The target is the bacterial sensory transduction protein RegX3.

Target sequence: MGPPRVLIVEDEPNIVLSLEFLMKKAGLETEVVRDGRAALARLDGEPADVVILDLMLPGVDGFEILRELRSRPGWSQTRVVVLTARGRQNERERGLELGADDYVTKPFSTRELLERVKALLAGGADG

Starting nanobody, numbered sequentially rather than by an antibody scheme: QVQLVESGGGLVQPGGSLRLSCVASGFSISSSDVQILGWFRQAPGKEREGLSMIDILDGGWTSYSDSVKGRFTISRDNAKNTVYLQMNSLKPEDTAVYYCVANRFIRGWDEYYWGQGTQVTVSS

All structures and outcomes here are computed predictions, and nothing has been measured.

Problem: What does the binder replacement Asp110→Gly do in CDR3?

Solution: It is expected to hurt. The aspartate lies against target Ser109 and hydrogen-bonds to target Thr110 and, backbone to backbone, Phe108. The variant cannot be placed reliably, but glycine probably loosens this anchor. The starting design remains the baseline.

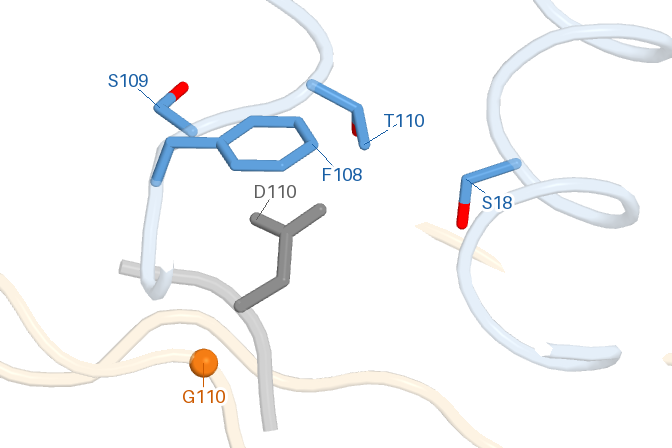
Asp110→Gly overlaid on the baseline pose near target Phe108 and Thr110, with the old side chain gray, the new orange and target residues blue. Dashes in these pictures mark polar contacts in a single prediction; the text counts only contacts that most of the models share.

Problem: How do Met53→Leu and Trp61→Asp in CDR2 fare with Trp109→Gln in CDR3?

Solution: The trio ranks worse, with no dependable pose. In the baseline, Met53 covers target Leu17 and Phe21, Trp61 covers Phe21 and Lys25, and Trp109 meets Pro107 and Phe108. Lost nonpolar surface is a plausible cause, though no single replacement can be blamed.

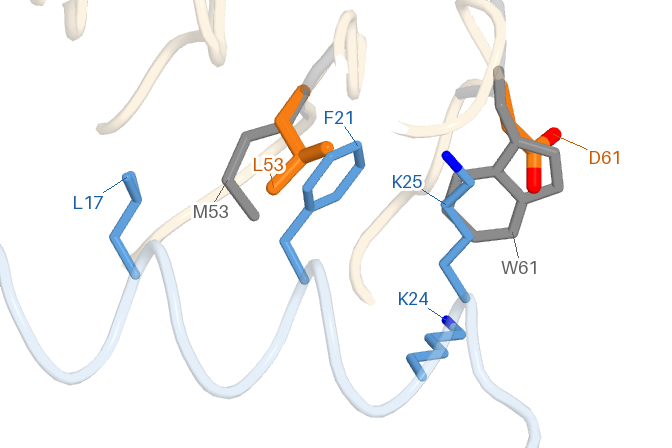
Met53→Leu and Trp61→Asp overlaid on the baseline pose near target Leu17, Phe21 and Lys25.

Problem: What about Leu57→Ile and Asp58→Asn in CDR2, plus Asn103→Pro in CDR3?

Solution: The calculation strongly disfavors them. Originally Leu57 rests on target Arg111, Asp58 forms a salt bridge with target Lys25, and Asn103 grazes target Ser18. The new pose is uncertain; losing the charge or constraining the loop could each matter.

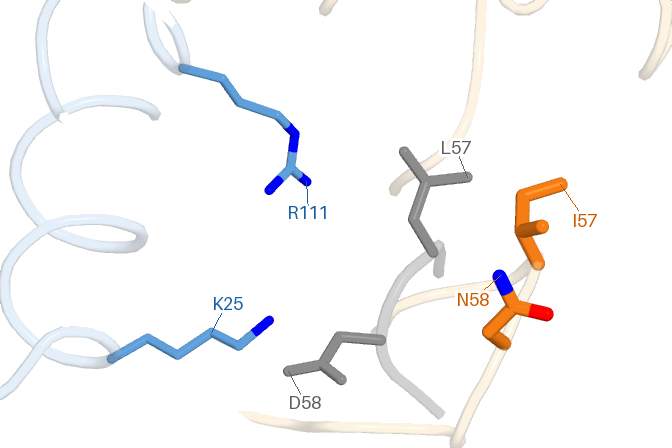
Asp58→Asn and Leu57→Ile overlaid on the baseline pose near target Lys25 and Arg111.

Problem: What follows from Trp61→Glu alone?

Solution: It ranks far worse, and no reliable pose emerges. Glutamate could in principle pair with target Lys25, but that seems a poor substitute for a broad ring covering both Lys25 and Phe21.

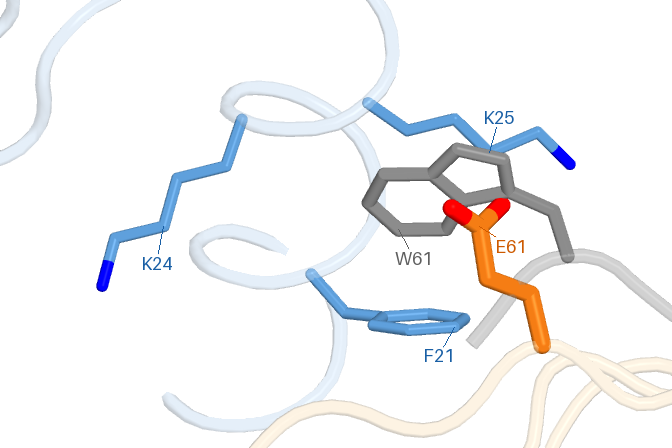
Trp61→Glu beside target Phe21, Lys24 and Lys25.

Problem: How does Asn103→Ile in CDR3 compare?

Solution: It is predicted to be beneficial and enters the baseline. Asparagine only brushes target Ser18, whereas isoleucine also reaches Leu17. Both contacts are light, but a nonpolar side chain plausibly suits the neighboring leucine better.

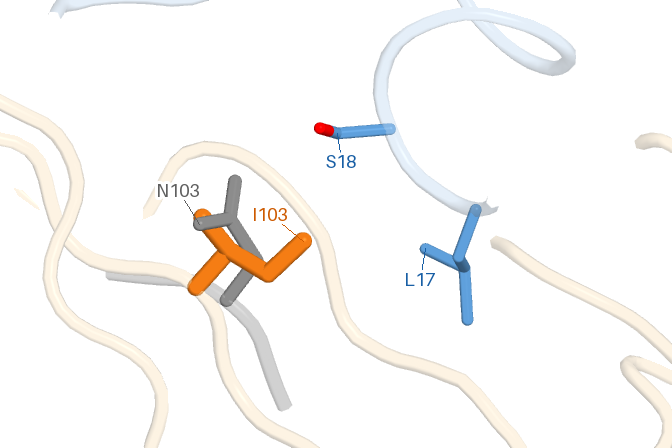
Asn103→Ile beside target Leu17 and Ser18.

Problem: What is the effect of Asp55→Gly in CDR2?

Solution: It is expected to hurt badly. Asp55 sits against target Phe21 and forms salt bridges with target Lys25 and Arg111. The variant's placement is unresolved, but glycine has no charge to link those two positive groups.

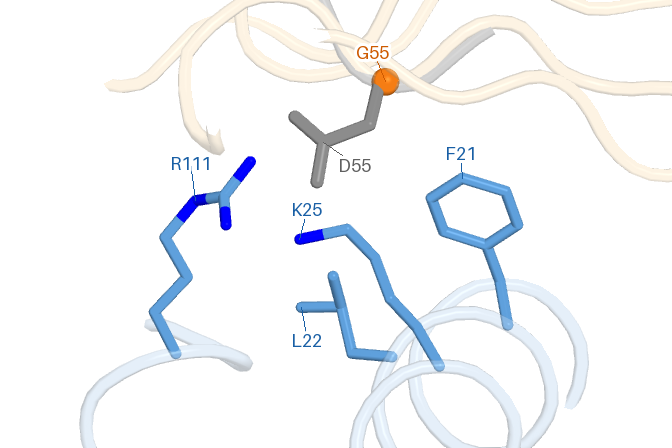
Asp55→Gly overlaid on the baseline pose near target Phe21, Lys25 and Arg111.

Problem: And Ile54→Gly, one position earlier?

Solution: This trial ranks worse. Either residue only skims target Phe21. Binder Ile36 and Ile103 gain packing against target Ser18, but Asp55 loses its salt bridge to target Arg111, suggesting that Ile54 helps position its neighbor.

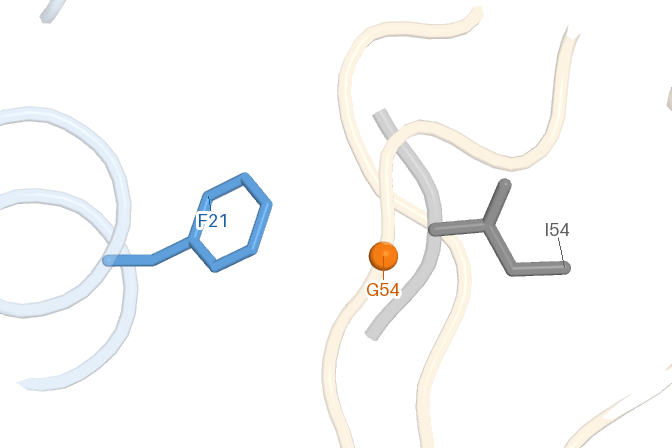
Ile54→Gly beside target Phe21.

Problem: What does Gln35→Gly do in CDR1?

Solution: The calculation favors it, and it joins Ile103 in the baseline. Glutamine hydrogen-bonds to target Arg111, and glycine does so through its backbone, so the side chain appears dispensable. Elsewhere, binder Asp110 gains packing against target Thr110, while binder Glu47 loses a salt bridge to target Arg34.

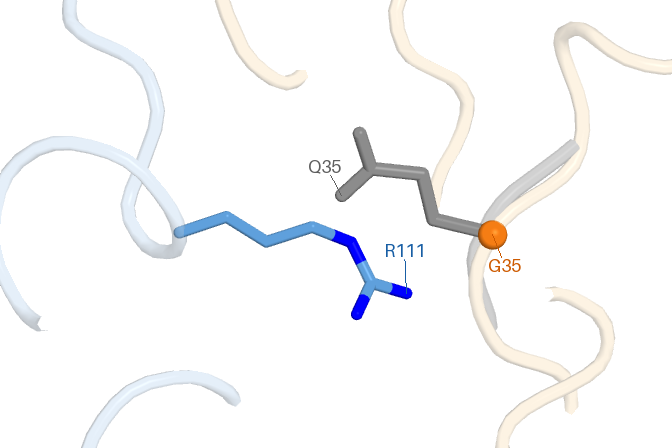
Gln35→Gly beside target Arg111.

Problem: How do Gly35→Glu, Leu57→Val and Gly108→Phe, one in each CDR, fare together?

Solution: They rank far worse. Glu35 hardly reaches target Arg111 and lacks glycine's hydrogen bond, while Val57 still rests on that arginine and binder position 108 still only grazes target Ser109. CDR3 also loses packing against target Leu17 and Thr110 and a hydrogen bond to Asn14. The individual effects cannot be separated.

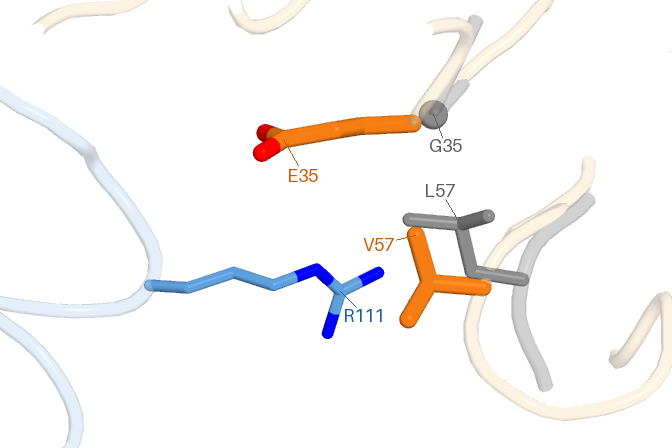
Gly35→Glu and Leu57→Val beside target Arg111.

Problem: What happens with Met53→Tyr in CDR2?

Solution: It is predicted to be strongly deleterious. Methionine contacts target Leu17 and Phe21, but tyrosine keeps only Phe21, and binder Tyr112 loses its hydrogen bond to the backbone of target Asn14. The rigid ring may be too bulky here.

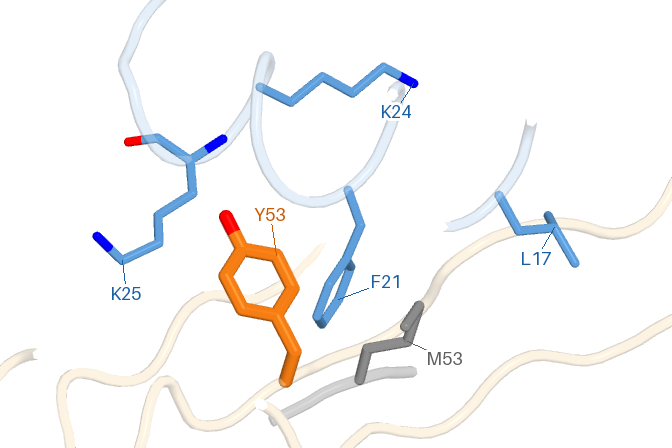
Met53→Tyr beside target Leu17 and Phe21.

Problem: Where does Ile103→Leu rank?

Solution: It ranks worse. In the current baseline, isoleucine presses against target Leu17 and Ser18, whereas leucine merely brushes Ser18. Since the two are isomers, shape seems to matter as well as nonpolar character.

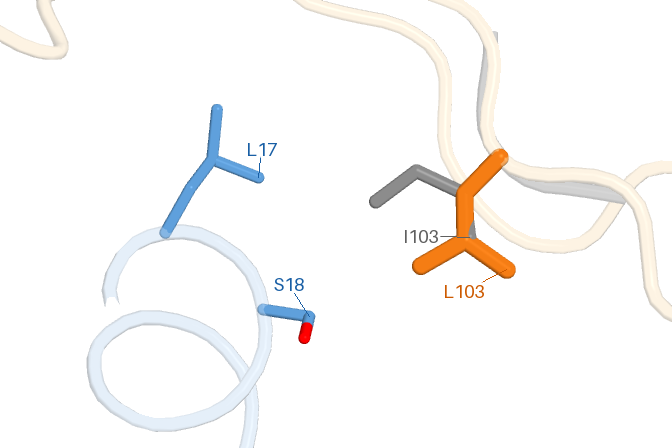
Ile103→Leu beside target Leu17 and Ser18.

Problem: What comes of combining Met53→Ile, Asp55→Glu and Leu57→Asp in CDR2?

Solution: The combination is strongly disfavored by the calculation. Ile53 keeps methionine's partners, and Asp57 trades packing on target Arg111 for a salt bridge. Glu55 holds target Lys25 but loses Phe21 and Arg111. Binder Trp114 shifts its packing from target Leu17 to Asn14, and Asp110 eases off target Thr110. The longer acid at 55 may fit poorly, but this trial does not isolate it.

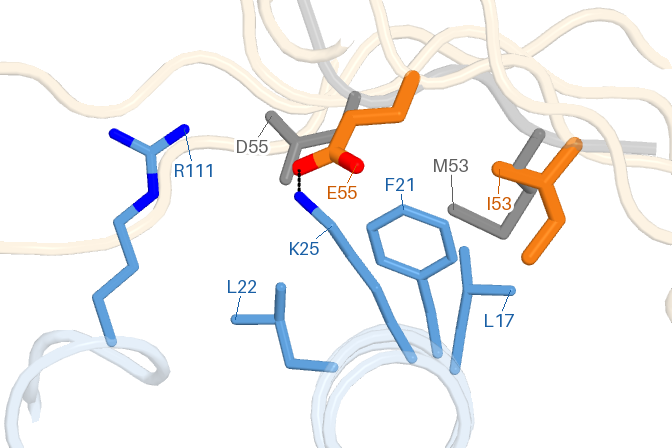
Asp55→Glu and Met53→Ile beside target Leu17, Phe21, Lys25 and Arg111.

Problem: How does Asp110→Val fare in CDR3?

Solution: It is expected to hurt greatly, and yields no trustworthy pose. Valine's side chain cannot hydrogen-bond to target Thr110. Taken with the glycine trial, this suggests that the site needs aspartate's polar group.

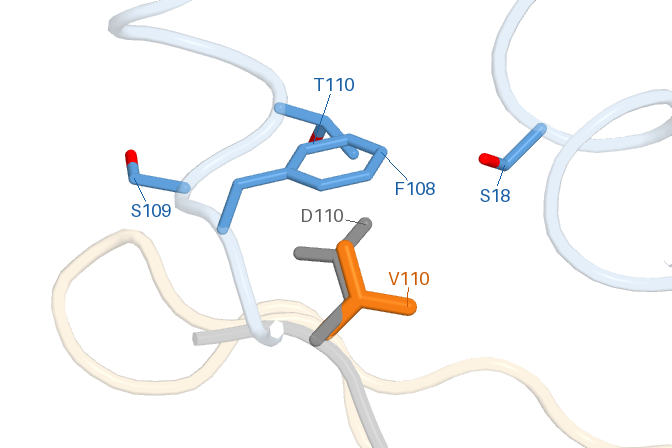
Asp110→Val beside target Phe108, Ser109 and Thr110.

Problem: What does Tyr112→Phe do in the same loop?

Solution: It ranks worse. The ring still lies against target Asn14 and Ser18, but the hydrogen bonds to both disappear, and binder Ile103 loses its packing on target Leu17. The hydroxyl probably helps secure the loop against this helix.

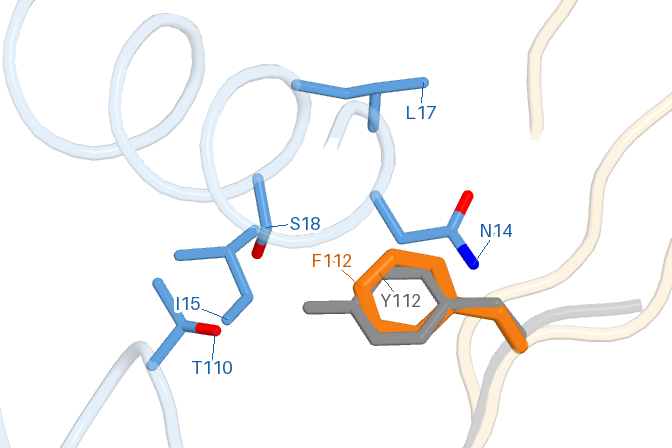
Tyr112→Phe beside target Asn14, Leu17 and Ser18.

Problem: What about Met53→Leu in CDR2 with Val101→Leu and Phe105→Tyr in CDR3?

Solution: Together they are expected to help, and all enter the baseline. Leu101 reaches target Leu17, where valine made no steady contact. Tyr105 stays against target Ser109 and adds a hydrogen bond to target Glu112. Leu53 keeps target Phe21, although both it and Ile103 give up packing on Leu17. The gains apparently outweigh the losses, but the credit belongs to the set.

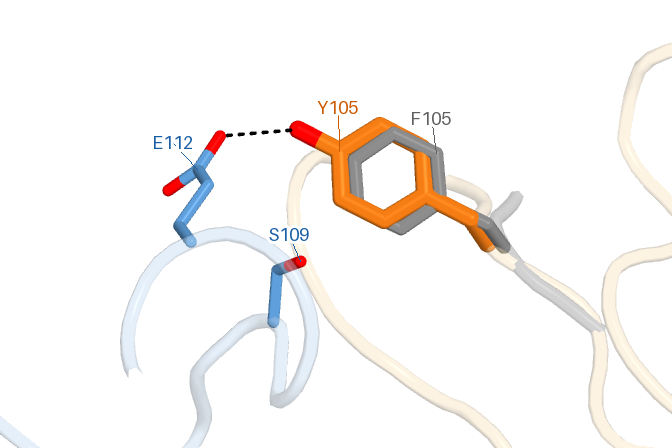
Phe105→Tyr beside target Ser109 and Glu112.

Problem: How does Leu101→Ile compare?

Solution: It is predicted to be neutral, so leucine stays. Both isomers contact target Leu17. Binder Arg48 gains contacts with target Pro13 and Asn14, and Leu53 with Leu17, while binder Phe40 leaves Leu17 and Tyr112 and Trp114 lose hydrogen bonds to Asn14. These shifts may roughly cancel.

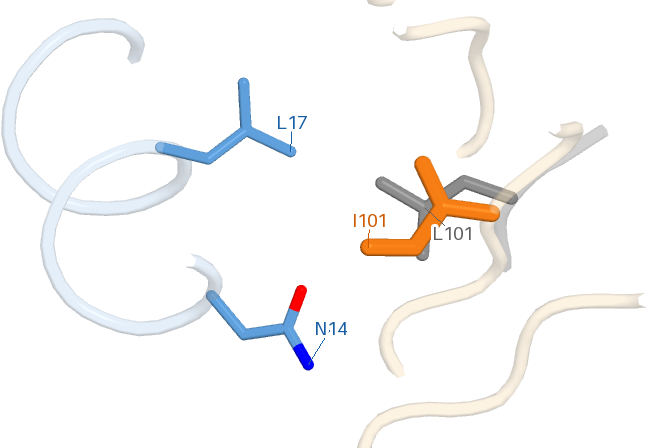
Leu101→Ile beside target Asn14 and Leu17.

Problem: What does Trp61→Asp do on its own?

Solution: It ranks far worse. Aspartate forms a salt bridge with target Lys25 but abandons Phe21. Binder Tyr112 gains a hydrogen bond to target Ser18, while Leu101 loses target Leu17. As with glutamate, charge seems unable to replace aromatic coverage.

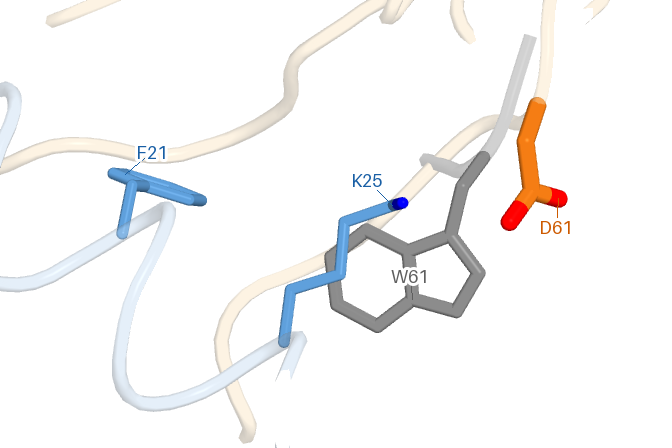
Trp61→Asp beside target Phe21 and Lys25.

The best design carries Gln35→Gly, Met53→Leu, Val101→Leu, Asn103→Ile and Phe105→Tyr. It ranks far better than the start, and its interface is predicted with confidence.

Final sequence: QVQLVESGGGLVQPGGSLRLSCVASGFSISSSDVGILGWFRQAPGKEREGLSLIDILDGGWTSYSDSVKGRFTISRDNAKNTVYLQMNSLKPEDTAVYYCLAIRYIRGWDEYYWGQGTQVTVSS

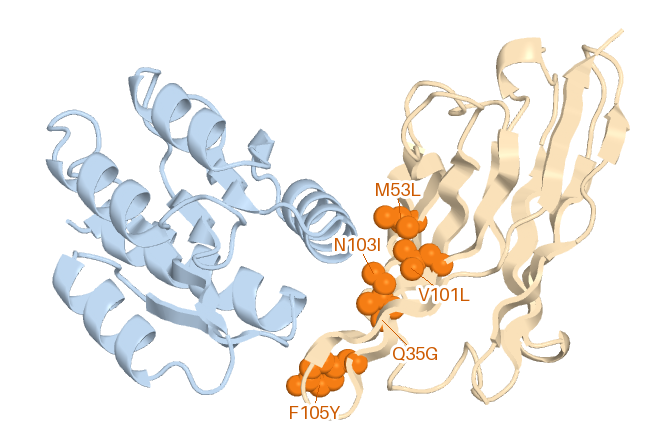
The final complex, with the target pale blue, the binder pale orange and side chains that differ from the start as orange spheres.

The predictions favor a binder that covers target Leu17 and Phe21 with well-fitting nonpolar side chains: tryptophan at 61, isoleucine at 103, leucine or isoleucine at 101, and leucine or methionine at 53. Around this patch they favor specific polar partners. Binder Asp55 bridges target Lys25 and Arg111, apparently supported by Ile54, and the backbone of Gly35 also meets Arg111. In CDR3, Asp110 anchors on target Phe108 and Thr110, and Tyr112 offers a hydroxyl near target Asn14 and Ser18. Tyr105 reaches target Glu112, though it is tested only in combination.

The calculation disfavors acids at binder position 61, tyrosine at 53, glycine at 54 or 55, leucine at 103, glycine or valine at 110, and phenylalanine at 112. A new salt bridge is not expected to help when it comes at the cost of packing against target Phe21.